Mutating a nanobody against the chromophore lyase CpcS/CpeS

The nanobody covered a surface of the cyanobacterial chromophore lyase CpcS/CpeS made of several strands and their connecting loops, where hydrophobic side chains lay among polar and charged ones. All structures and binding effects described here were computed, and none was measured.

Target sequence: MDIVKFLENTAGKWFSQRTTHYLTTAKSQAGHSNLEIEFLASGDPAITHLCQQLTQNPAAVLCGLRIHQDSRLEGDSLAYTGSTVMVVVGDNTGQGRLLSQTQGLAPTRGVYHLVDEVLTVITEDGSMRAEEQFWFANPNLRMRTSILKADDQVQMTSFCSEIRMGMRRPPQE

Starting nanobody: QVQLVETGGGLVQPGGSLRLSCTASGFDVGYLRVTWYRQAPGKQRELVAVIVGFHGGHNYTDSVRGRFTISRDNTKNMVYLQMNSLKPEDTAVYYCNVPGSDSWGQGTQVTVSS

Residues are numbered sequentially along each chain, without an antibody numbering scheme. Every mutation was in the binder, and each candidate was built on the best design so far, the running best, and compared with it.

The first candidate, Y31W in CDR1, appeared to have no real effect on predicted binding. The tyrosine had rested against target M128 and L148 and hydrogen bonded to Q155. Tryptophan kept the two hydrophobic contacts and reached D125 but gave up Q155, perhaps an even trade. The starting design remained the running best.

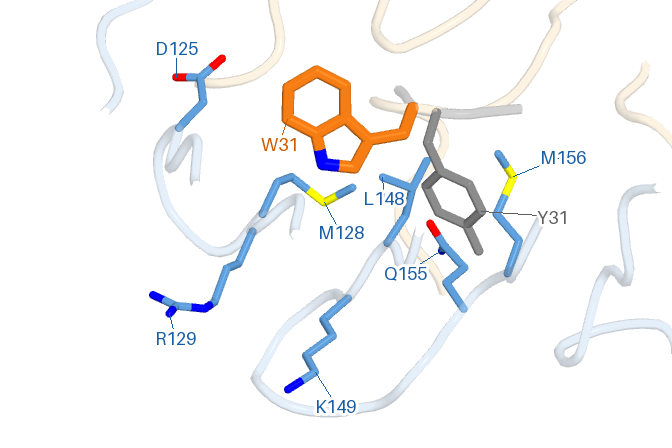
Y31W near target M128, L148 and Q155, with the old side chain gray, the new one orange and target residues blue. In every panel, a dashed line is a polar contact in that particular model; some don't hold up in repeat predictions, and the text doesn't count them.

Once Y31A/R33L was made in CDR1, the binder was expected to grip the target more loosely than the running best did. Alanine removed the ring that lay on target M128 and L148, while leucine could not repeat the arginine's salt bridge to target D76. The model gave no reliable placement, and either loss could have been responsible.

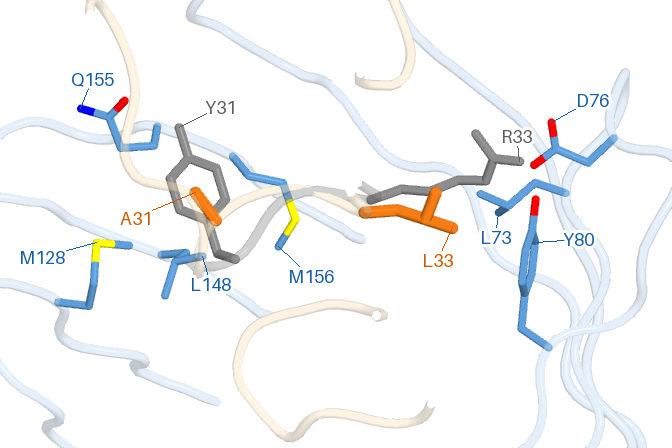
Y31A/R33L with target L73, D76, M128 and L148.

After V52Y/D102Y, the binder likely bound more loosely, according to the prediction. Binder V52 in CDR2 had sat against target Y80, whereas binder D102 in CDR3 had no lasting contact. A larger ring might have crowded Y80, but the complex was too uncertain to tell.

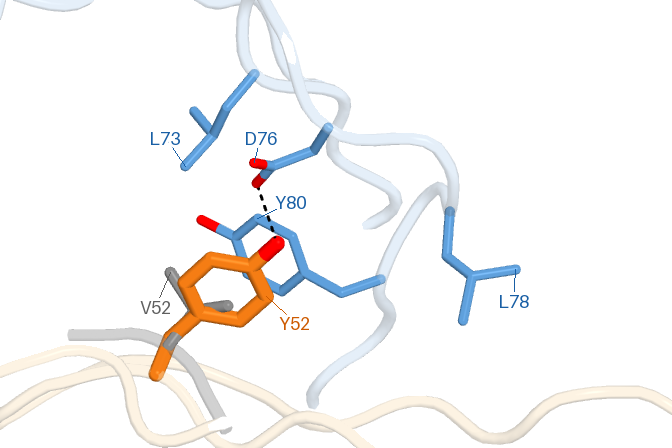
V52Y beside target L78 and Y80.

N59V in CDR2 appeared to impair modelled binding. The asparagine had lain along target L78, A79 and Y80, hydrogen bonding to the A79 backbone. Valine branches close to the backbone and cannot make that side-chain bond, so shape or polarity might have mattered. No dependable structure emerged, and the starting design still stood.

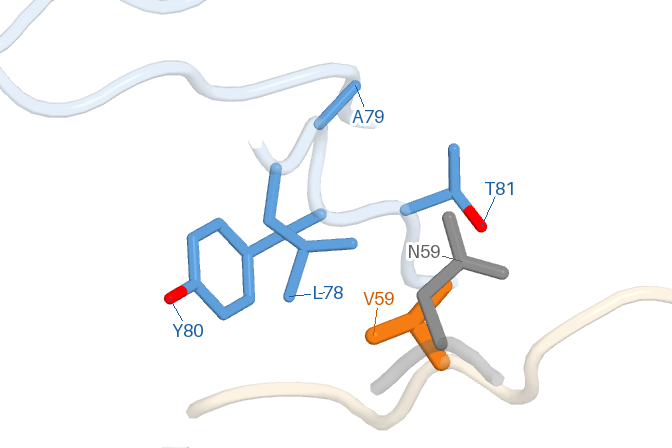
N59V alongside target L78, A79 and Y80.

With Y31W/H58I, the binder was predicted to grip more tightly than the running best. W31 spread across target T123, D125, M128, R129, A130 and L148. In CDR2, I58 kept the histidine's backbone-to-backbone hydrogen bond with target T81, and isoleucine's preference for extended strands might have steadied that pairing. Binder H55 and G56 also gained backbone hydrogen bonds to target Q69. Since Y31W alone had been neutral, the gain seemed to need H58I, possibly in concert with the tryptophan. Both were carried forward.

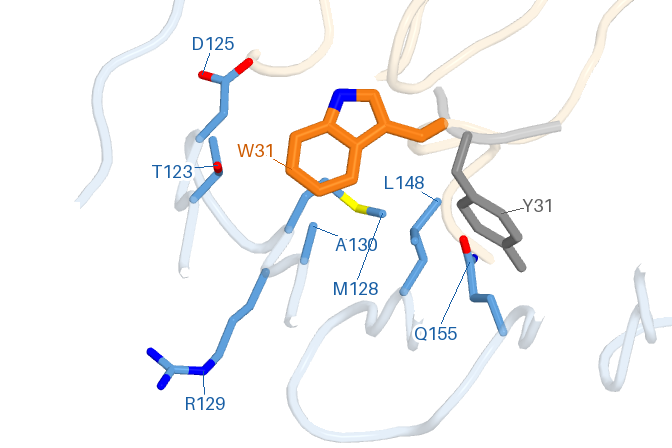
Y31W among target D125, M128, A130 and L148.

After G30E/R33H in CDR1, predicted binding was far looser. Binder G30 had only grazed target M128, and R33 had touched L73 and paired with D76. Glutamate added bulk and charge where there had been no side chain, and histidine is shorter than arginine and mostly uncharged. With no trustworthy model of the complex, the two effects could not be separated, and the pair was dropped.

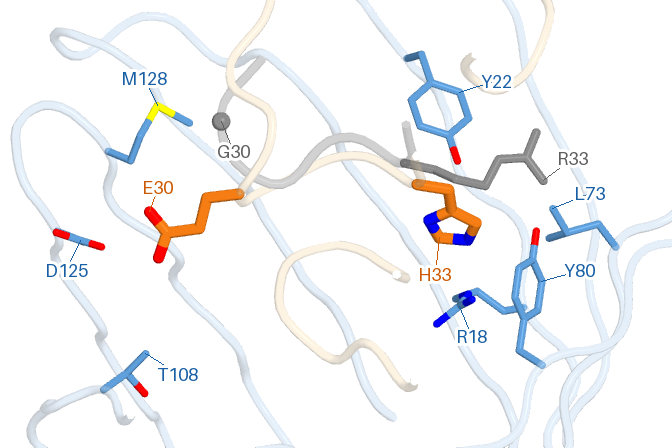
G30E/R33H with target L73, Y80, D125 and M128.

G30L by itself appeared to weaken computed binding and was also dropped. It left the binder's position uncertain. Both replacements of this glycine had been in weaker designs, suggesting that the loop needed its flexibility or had little room beside target M128.

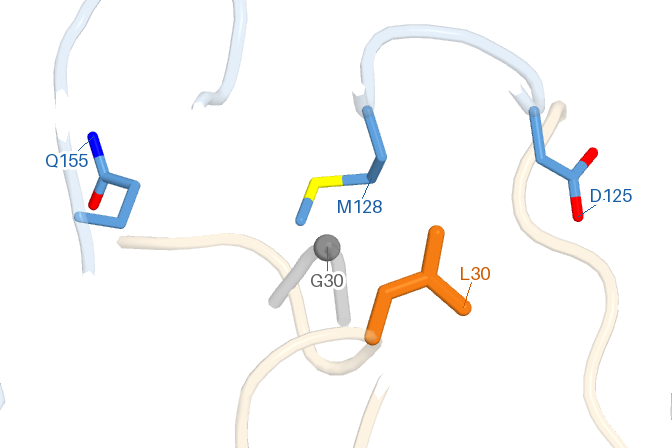
G30L near target D125, M128 and Q155.

Once D28T/G57L was made, the binder was expected to hold the target more tightly than the running best did. In CDR1, D28 had hydrogen bonded to target S127 but sat near the like-charged D151. Threonine lost that bond, removed the charge and nestled against M128 and A150. In CDR2, leucine turned the glycine's glancing contacts into packing against target Q69, Y80 and T81. Relieved repulsion and a better-filled surface were both plausible reasons, and the pair was kept.

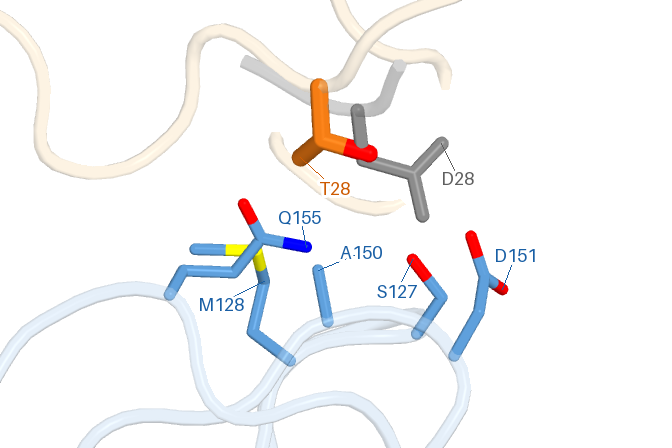
D28T near target S127, M128, A150 and D151.

After T28R/V52I/N59L, the modelled binder likely bound more loosely. R28 only brushed target S127, giving up the threonine's contacts with M128 and A150. I52 kept target Y80 but lost L73, and L59 lay along target L78 to Y80 without the hydrogen bond to A79. These losses might have added up, and none of the three mutations was retained.

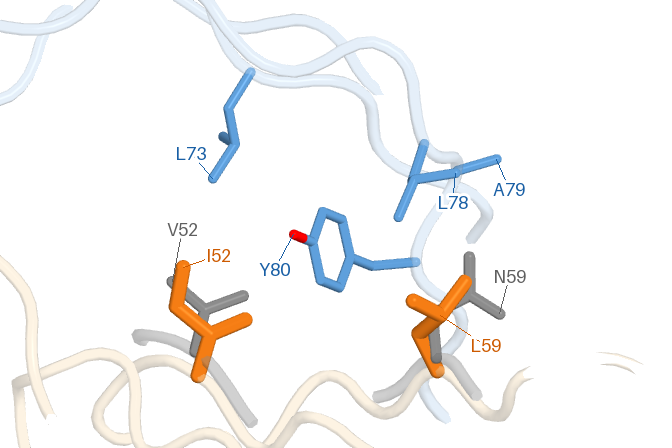
V52I and N59L with target L73, L78, A79 and Y80.

H55D/P99G appeared to improve predicted binding. In CDR2, H55 had made a backbone hydrogen bond with target T102. Aspartate instead formed salt bridges with target R18 and R144 and a hydrogen bond to Q69, a natural match for two neighboring positive charges. Position 99 in CDR3 made no stable contact as either proline or glycine. The salt bridges offered the clearest explanation, although D55 was not tested alone. This became the running best.

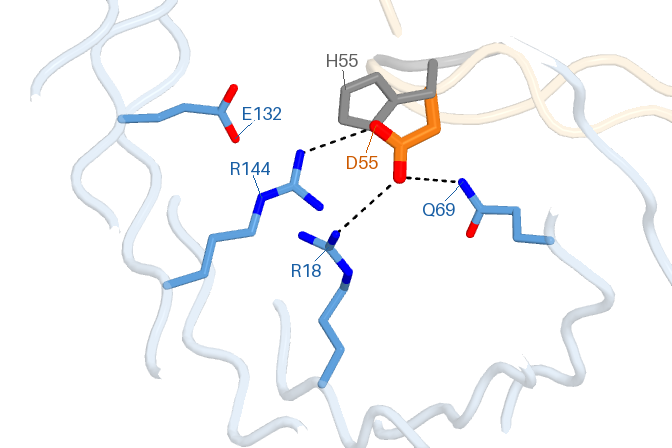
H55D with target R18, Q69, E132 and R144.

With V52W/D55T/N59M, all in CDR2, the binder was expected to grip far more loosely than the running best. Threonine removed the charge facing target R18 and R144, tryptophan put a bulky ring where valine had met Y80, and methionine replaced the side chain bonded to A79. No convincing arrangement was found, so the blame could not be apportioned, and the candidate was discarded.

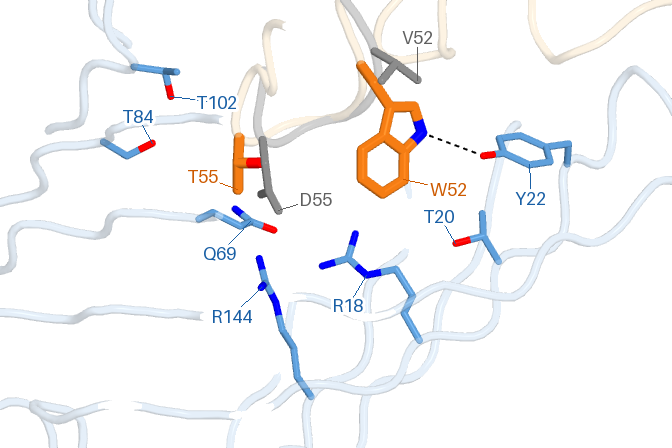
V52W and D55T with target R18, Y22, Q69 and R144.

After I51Q in CDR2, the binder was computed to bind tighter. Isoleucine had made only faint contact with target L105, whereas glutamine hydrogen bonded to the backbone of G104. An amide probably suited that loop's exposed backbone better than a hydrocarbon did. Binder W31 also gained hydrogen bonds with target K149 and Q155. The mutation was kept.

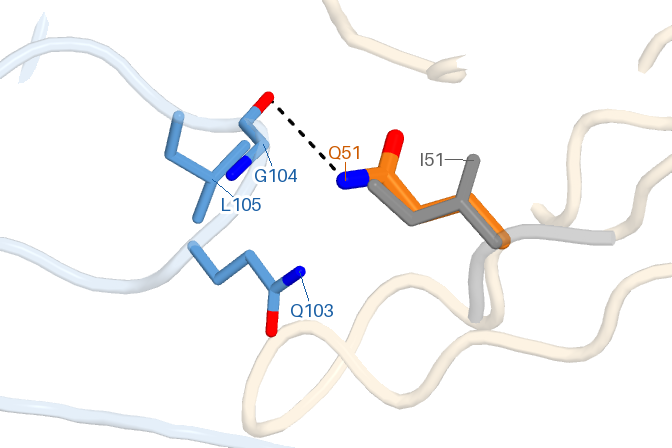
I51Q beside target Q103, G104 and L105.

S101D in CDR3 appeared to strengthen predicted binding and was carried forward. Neither serine nor aspartate touched the target consistently, and elsewhere binder V52 and I58 lost contact with target L73 and Q103, respectively. The contacts did not explain this result.

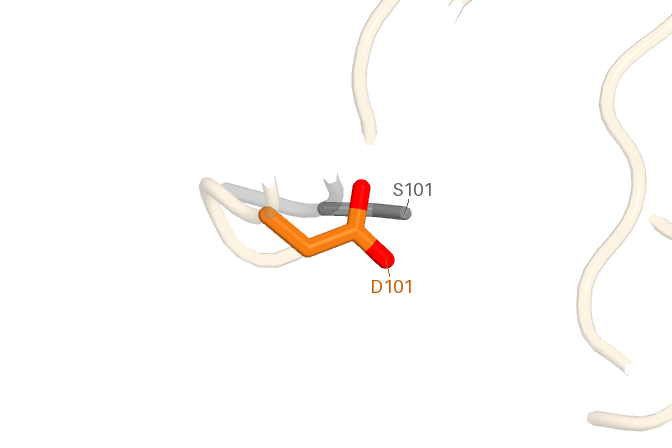
S101D, with no target residue close enough to be drawn.

Once R33K/F54E/N59Y was made, the binder was predicted to grip more tightly than the running best. In CDR2, F54 had leaned on target R18 and M156. Glutamate formed a salt bridge with R18, hydrogen bonded to S158 and touched L148, though it lay near the like-charged E132. Y59 still packed against target L78 and Y80 but lost the hydrogen bond to A79, and K33 gave up the arginine's bonds to target D76 and Y80. Those bonds were evidently dispensable in this setting. A second acid at R18 might have helped, but no mutation could be credited separately. All three were kept.

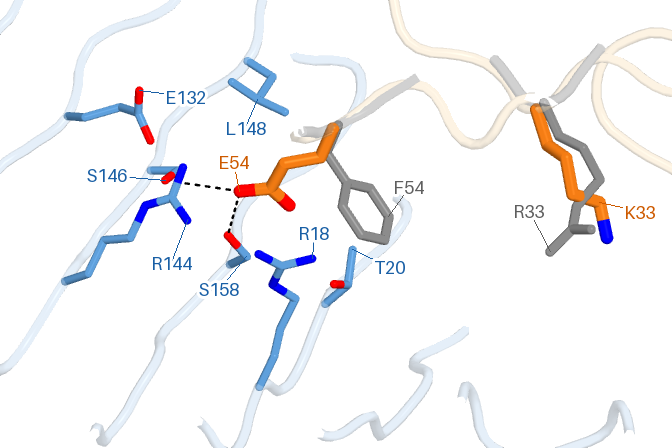
R33K/F54E with target R18, E132, R144, L148 and S158.

After G56N/Y59R in CDR2, the binder likely bound more loosely, by the same prediction. N56 went beyond the glycine's light contacts, hydrogen bonding to the backbone of target Q103 and touching L105, and R59 kept the tyrosine's contacts with target L78 and Y80. However, binder Q51 lost its bond to target G104, which might have outweighed the additions. The running best was unchanged.

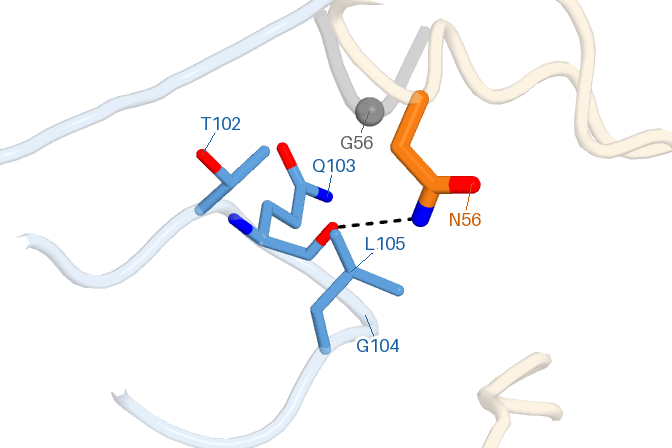
G56N beside target T102, Q103, G104 and L105.

The best design overall carried D28T/Y31W/R33K/I51Q/F54E/H55D/G57L/H58I/N59Y/P99G/S101D. It was predicted to bind far better than the starting nanobody, and its interface was modelled with confidence.

Final nanobody: QVQLVETGGGLVQPGGSLRLSCTASGFTVGWLKVTWYRQAPGKQRELVAVQVGEDGLIYYTDSVRGRFTISRDNTKNMVYLQMNSLKPEDTAVYYCNVGGDDSWGQGTQVTVSS

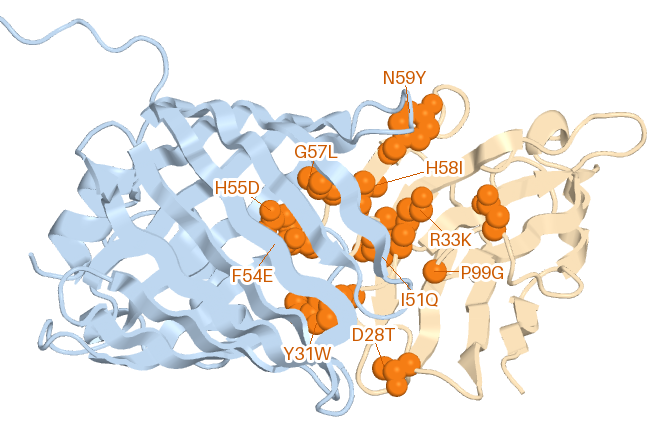
The whole final complex, with the target pale blue, the binder pale orange and side chains that differ from the start as orange spheres.

The predictions favored an interface carried mainly by CDR2 and CDR1. Target R18 and R144 suited acidic side chains at binder positions 54 and 55. The patch around target L78 and Y80 suited hydrophobic ones, with valine at 52, leucine at 57 and tyrosine at 59. Isoleucine at 58 paired its backbone with target T81, and glutamine at 51 reached the backbone of target G104. In CDR1, the favored arrangement placed a large aromatic ring at 31 over target M128 and L148, and a small, neutral, polar residue at 28 near target D151. Aspartate at 101 was favored for reasons that remained unclear.

The predictions argued against leucine in place of binder G30 and valine at 59. More tentatively, because these came with other mutations, they also argued against enlarging V52, shrinking the ring at 31, placing arginine at 28, removing the charge at 55, or replacing G56 at the cost of the bond from Q51.